The starting design is an 88-residue minibinder that lays its strands and loops across the helices of its target, a lysozyme inhibitor LprI family protein from Pseudomonadota.

Target sequence: MKRLLWLLLMASSSSMALDCNNATTTLDMNECAAQEQQVVEARLNEVYRNVMKHLEGNEDHYPEVRAKLLEGQRAWIKFREADCEAQYILHQDGTMRNLVHIGCMQSHAEQRIKSLQAFIGSD

Starting binder: MRVIDIYVKNEEELERLKEEVKERLRKYLLPESERAFNEFDGKDLFTFPIEAEGRRYLVQMTVFELDDDDDDDDDDGFLVRIRIMPLD

The binder's second strand rests against target E31 through E41, its third reaches target N45, R49 and I77, and its fourth brings arginines up to target E81. Every structure and binding outcome here is computed rather than measured.

## Round 1: F64Y and D75E

Is the F64Y, D75E variant a poorer binder than the starting design? No, it is predicted to be a better one.

On the third strand, tyrosine keeps phenylalanine's contact with target I77 and adds packing and a hydrogen bond with target R80. In a loop, E75 forms a salt bridge to target R74, where the shorter aspartate had no lasting partner. The pose also shifts, and neither mutation can be credited alone. This variant becomes the parent sequence, the best so far and the basis for comparison.

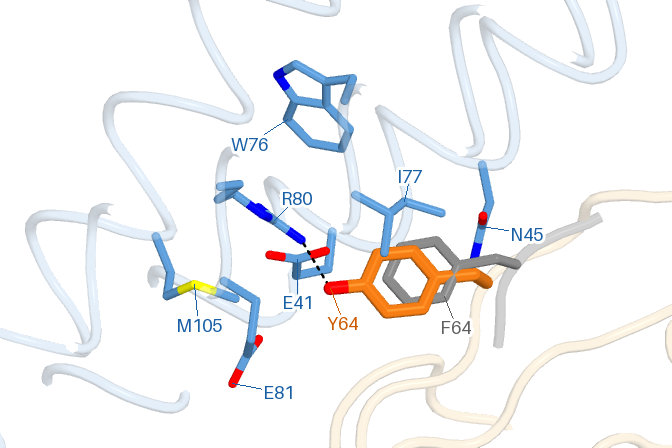
F64Y near target I77, R80 and E81, with the old side chain gray, the new one orange and target residues blue. Here and below, any dashes link polar atoms that lie close in one sampled model; a bond that most other predictions lack is treated as absent in the text.

## Round 2: R35E

What would you expect R35E to do to binding, if anything? Weaken it, according to the prediction.

In the binder's second helix, R35 has no stable target contact, and glutamate only grazes target M16. Elsewhere, binder D68 loses its salt bridge to target R66. An added negative charge may be unwelcome near the target's acidic residues. The parent sequence stays.

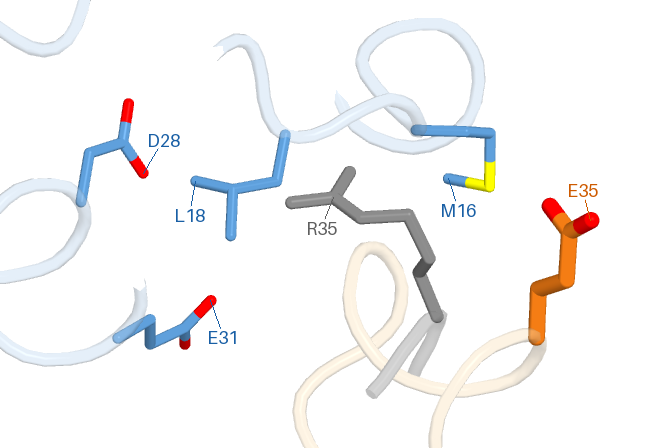
R35E with target M16, D28 and E31.

## Round 3: E65L

Does E65L help or hurt? It helps predicted binding.

This third-strand position gives up a salt bridge to target R49 but keeps its backbone hydrogen bond and packing with target N45. Leucine also lies against target Y48 and R49, while binder D68 switches its salt bridge from target R66 to R49. Binder D67 picks up R66, and binder Y64 gains a hydrogen bond to target E81. A nonpolar side chain plausibly suits the tyrosine ring and arginine stem. We carry L65 forward.

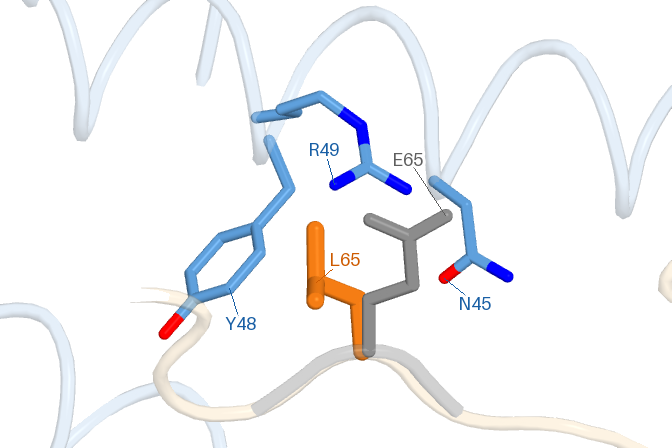
E65L with target N45, Y48 and R49.

## Round 4: G77Q

So if we introduce G77Q, does binding go down? No, in the model it holds steady.

Neither residue at this fourth-strand position engages the target consistently. Binder T62 gains contact with target E41, to no evident benefit, and we keep glycine.

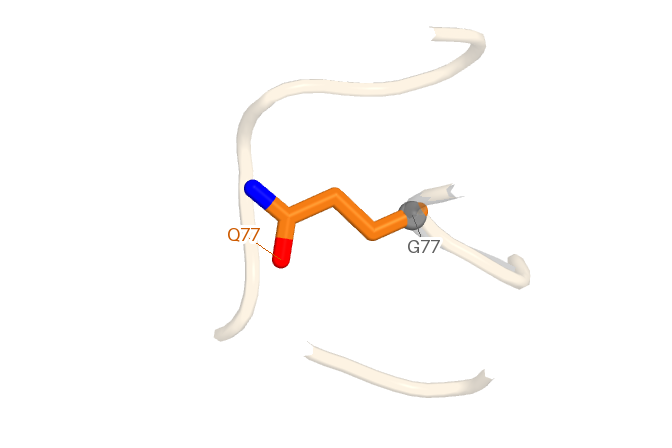
G77Q, with no target residue near enough to draw.

## Round 5: D44I

With D44I, would you call the result a stronger or weaker binder? Much weaker, by prediction.

The loop aspartate touches target A42 and N45 and hydrogen-bonds to N45. Isoleucine sits against target E41 and A42, but its side chain cannot make that bond. Binder Y64 also loses its hydrogen bond to target E81. The lost polar contacts probably outweigh the new packing, and D44 stays.

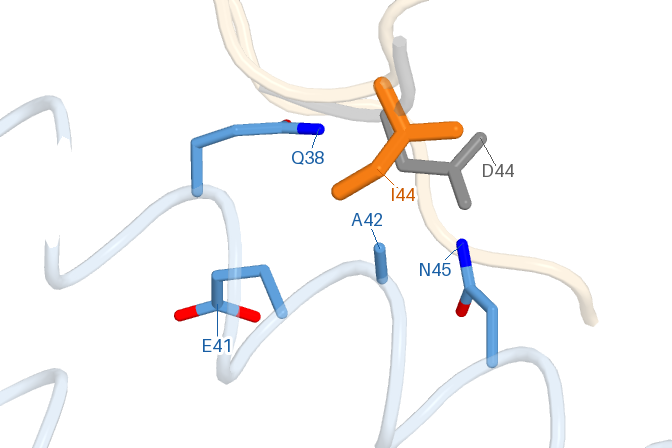
D44I with target E41, A42 and N45.

## Round 6: L66G

Is the L66G variant a poorer binder than the parent sequence? Yes, it is predicted to be far poorer.

Just past the third strand, L66 leans on target R74 and makes a backbone hydrogen bond to target Y48. With glycine, the binder cannot be placed reliably. Removing the side chain and loosening the backbone may both contribute. We keep leucine.

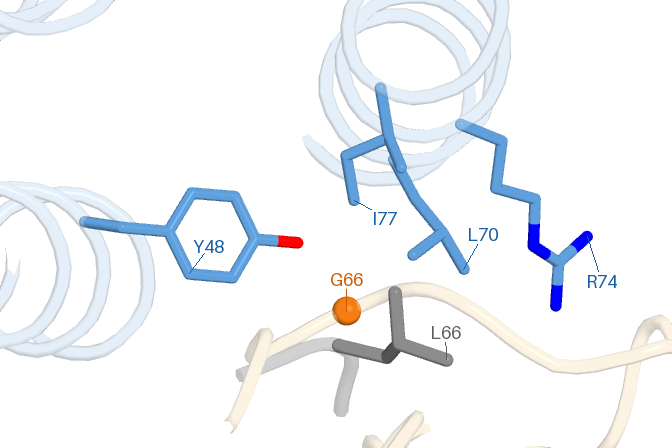
L66G with target Y48, L70, R74 and I77.

## Round 7: Q60P, Y64F and L65E

What should Q60P, Y64F and L65E together do to binding? The prediction is a severe weakening.

All lie on the third strand, and the variant has no trustworthy pose. Proline removes the side chain at the hydrogen bond with target Q37 and may distort the strand. Phenylalanine lacks the hydroxyl for bonding to target R80 and E81, and glutamate replaces the leucine against target Y48. We cannot apportion the blame, and none is kept.

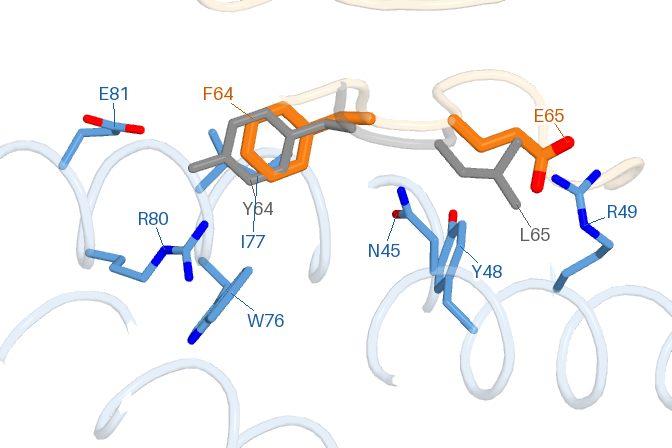
Y64F and L65E, laid onto the parent's pose, with target Y48, R49, R80 and E81.

## Round 8: L58F

Does L58F help or hurt? In the model, it helps.

On the third strand, leucine contacts target N30. Phenylalanine keeps that contact and reaches target I102 as well, so the larger ring probably fills nonpolar space between the target's helices. F58 joins the parent sequence.

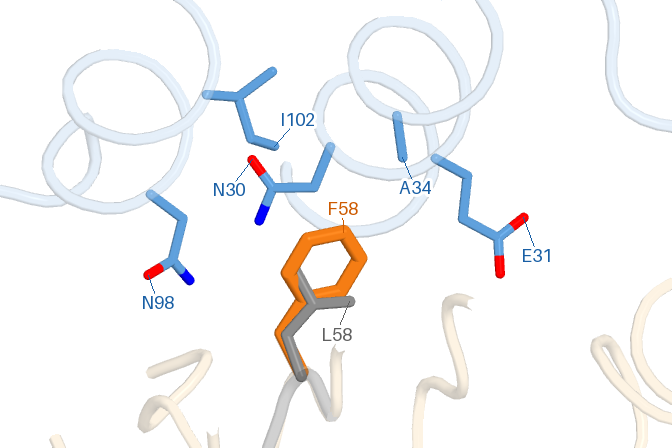
L58F with target N30, A34 and I102.

## Round 9: L45Y, L65E and D69E

If we introduce L45Y, L65E and D69E, does binding go down? Yes, predicted binding drops sharply.

On the second strand, tyrosine adds contact with target A34 and a backbone hydrogen bond to target Q38. But E65 trades packing against target Y48 and R49 for a salt bridge, and loop residue 69, which only brushed target R66, now puts its negative charge near target E56. Hydrogen bonds from binder Q60 and L66 disappear too. Losing L65 probably contributes, given round 3, but this variant isolates nothing. The parent sequence stands.

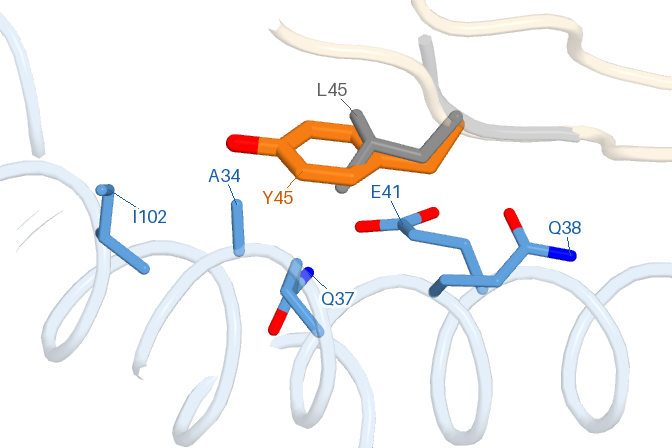
L45Y with target A34, Q37, Q38 and E41.

## Round 10: L45M and R81Q

Would L45M with R81Q make a stronger or weaker binder? Neither; predicted binding is comparable.

Methionine still meets target Q37 and Q38, exchanging target E41 for A34. On the fourth strand, glutamine forfeits arginine's salt bridge to target E81. The mutations could each be neutral or could offset one another. Neither is adopted.

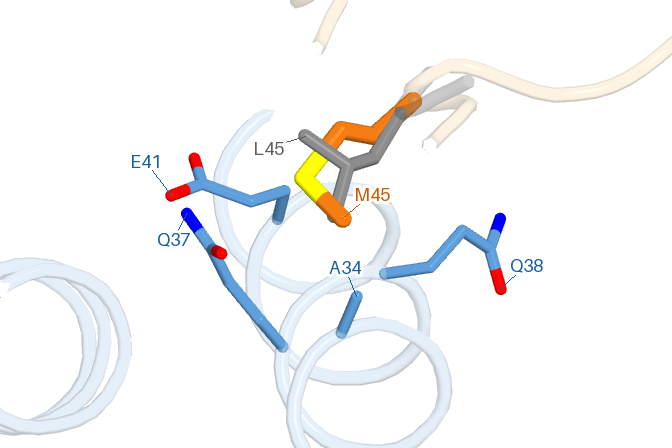
L45M with target A34, Q37, Q38 and E41.

## Round 11: R81Q

Is R81Q alone a poorer binder than the parent sequence? No, it is modelled as equivalent.

The salt bridge again gives way to glancing contact with target I77 and E81, and binder Y64 loses its hold on E81. These contacts seem dispensable here, perhaps because binder R83 still pairs with that glutamate. By inference, L45M is roughly neutral too. The parent sequence retains R81.

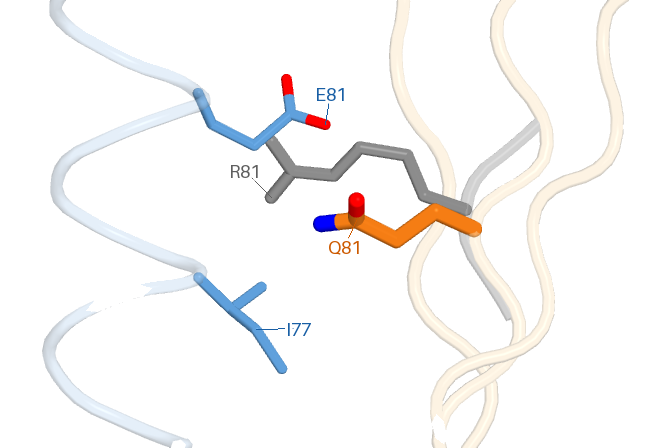
Binder R81Q with target I77 and E81.

## Round 12: E32Y

What would you expect from E32Y, if anything? Probably nothing, the prediction says.

This loop glutamate only skims target M16, and tyrosine finds no lasting partner, so the ring apparently adds no useful packing. We keep E32.

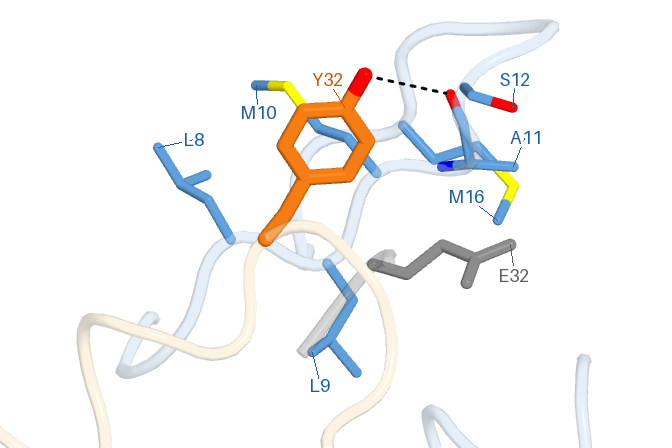
E32Y with target L8 through S12 and M16.

## Round 13: R83Y

Does R83Y help or hurt? It hurts computed binding.

On the fourth strand, tyrosine preserves contact with target H101 and adds target M105, but sacrifices the salt bridge to target E81. That glutamate also loses its contacts with binder Y64 and now lies near the like charge of binder D5. Positive charge seems worth more here than extra packing, and R83 stays.

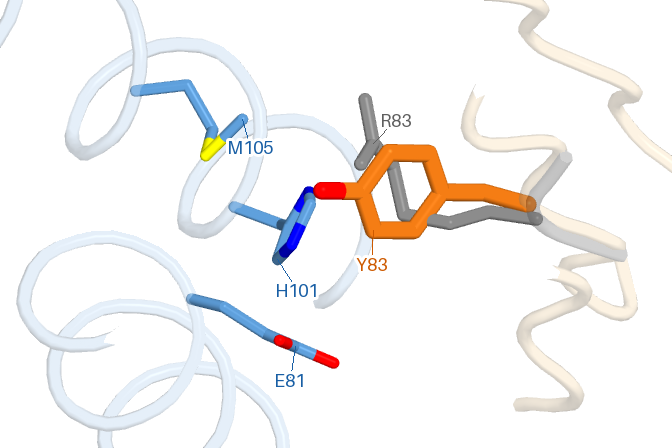
R83Y with target E81, H101 and M105.

## Round 14: Y7W

So if we introduce Y7W, does binding go down? Yes, it is predicted to drop.

Either ring on the first strand makes only marginal contact with target R74, so the local contacts do not explain the result. Elsewhere, binder D67 loses its salt bridge to target R66, and binder M85 its packing with target N98. Tyrosine remains.

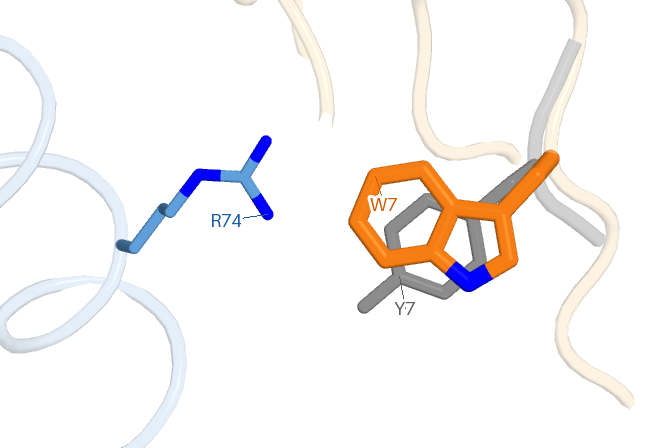
Y7W with target R74.

## Round 15: D5E, F37L and D68E

Would you call the D5E, F37L, D68E variant stronger or weaker? Stronger, as modelled.

Binder positions 5, on the first strand, and 37, in the second helix, have no persistent target contact before or after. Loop residue E68 keeps the salt bridge to target R49 and now also rests against it. The longer side chain may fit better, although the other mutations could act through the binder's own fold. All three are carried forward.

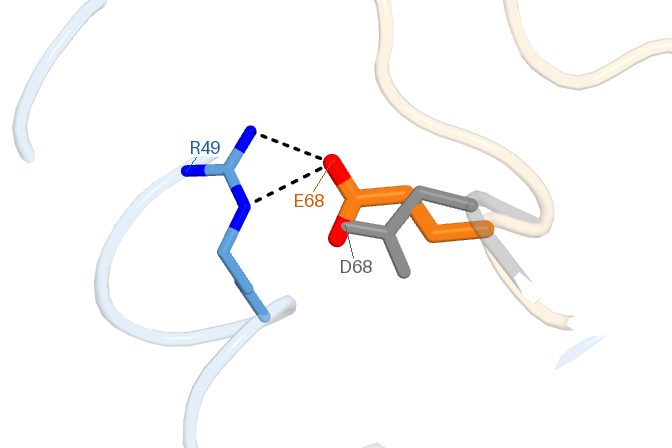
D68E with target R49.

## Round 16: D44G

Is the D44G variant a poorer binder than the parent sequence? Yes, it is predicted to be poorer.

Glycine loses the hydrogen bond to target N45 and scarcely reaches target E41, A42 or N45. Some packing elsewhere goes too. Since both isoleucine and glycine fall short, aspartate's combination of reach and polarity probably matters. D44 stays.

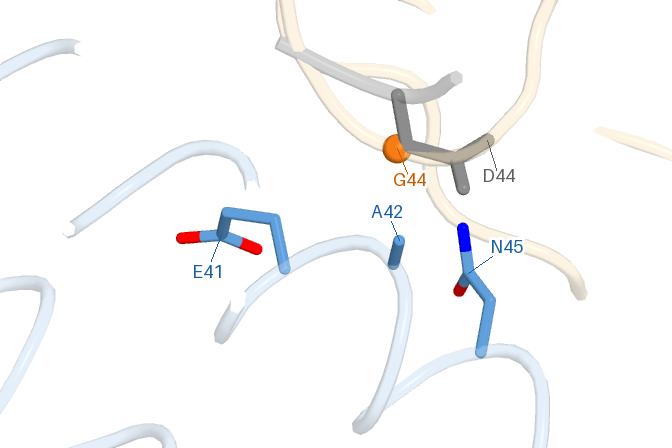
D44G with target E41, A42 and N45.

## What the target asks of a binder

The best design is the round 15 variant, carrying D5E, F37L, L58F, F64Y, E65L, D68E and D75E. It is predicted to bind far better than the start, with a confidently modelled interface.

Final binder: MRVIEIYVKNEEELERLKEEVKERLRKYLLPESERALNEFDGKDLFTFPIEAEGRRYFVQMTVYLLDEDDDDDDEDGFLVRIRIMPLD

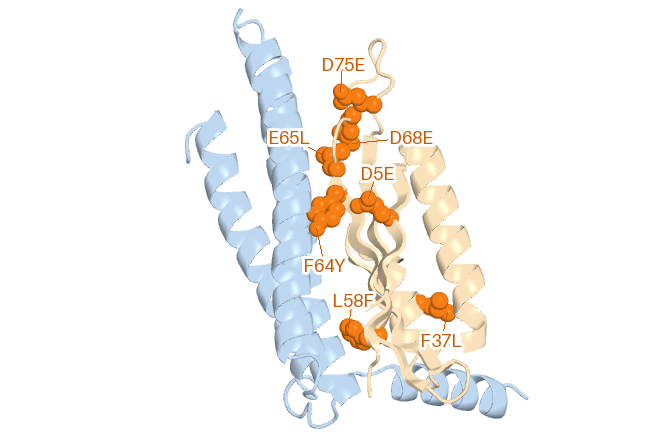
The final complex, with the target pale blue, the binder pale orange and side chains that differ from the start as orange spheres.

The predictions favor an interface built on the binder's third strand and the loop after it. They prefer phenylalanine at binder position 58, beside target N30, and leucines at 65, against target Y48 and R49, and at 66, against target R74. Binder Y64, bonding to target R80 and E81, and binder E68 and E75, facing target R49 and R74, also belong to the favored pattern, though none is tested alone.

On either side, the predictions favor aspartate at binder position 44 for target N45 and arginine at 83 for target E81. Binder positions 32, 77 and 81 tolerate the substitutions tried, as 45 appears to tolerate methionine.

They disfavor glycine at binder positions 44 and 66, isoleucine at 44, glutamate at 35 and 65, tyrosine at 83 and tryptophan at 7. Proline in the third strand and acidic side chains close to target glutamates are also suspect, though their effects are not isolated.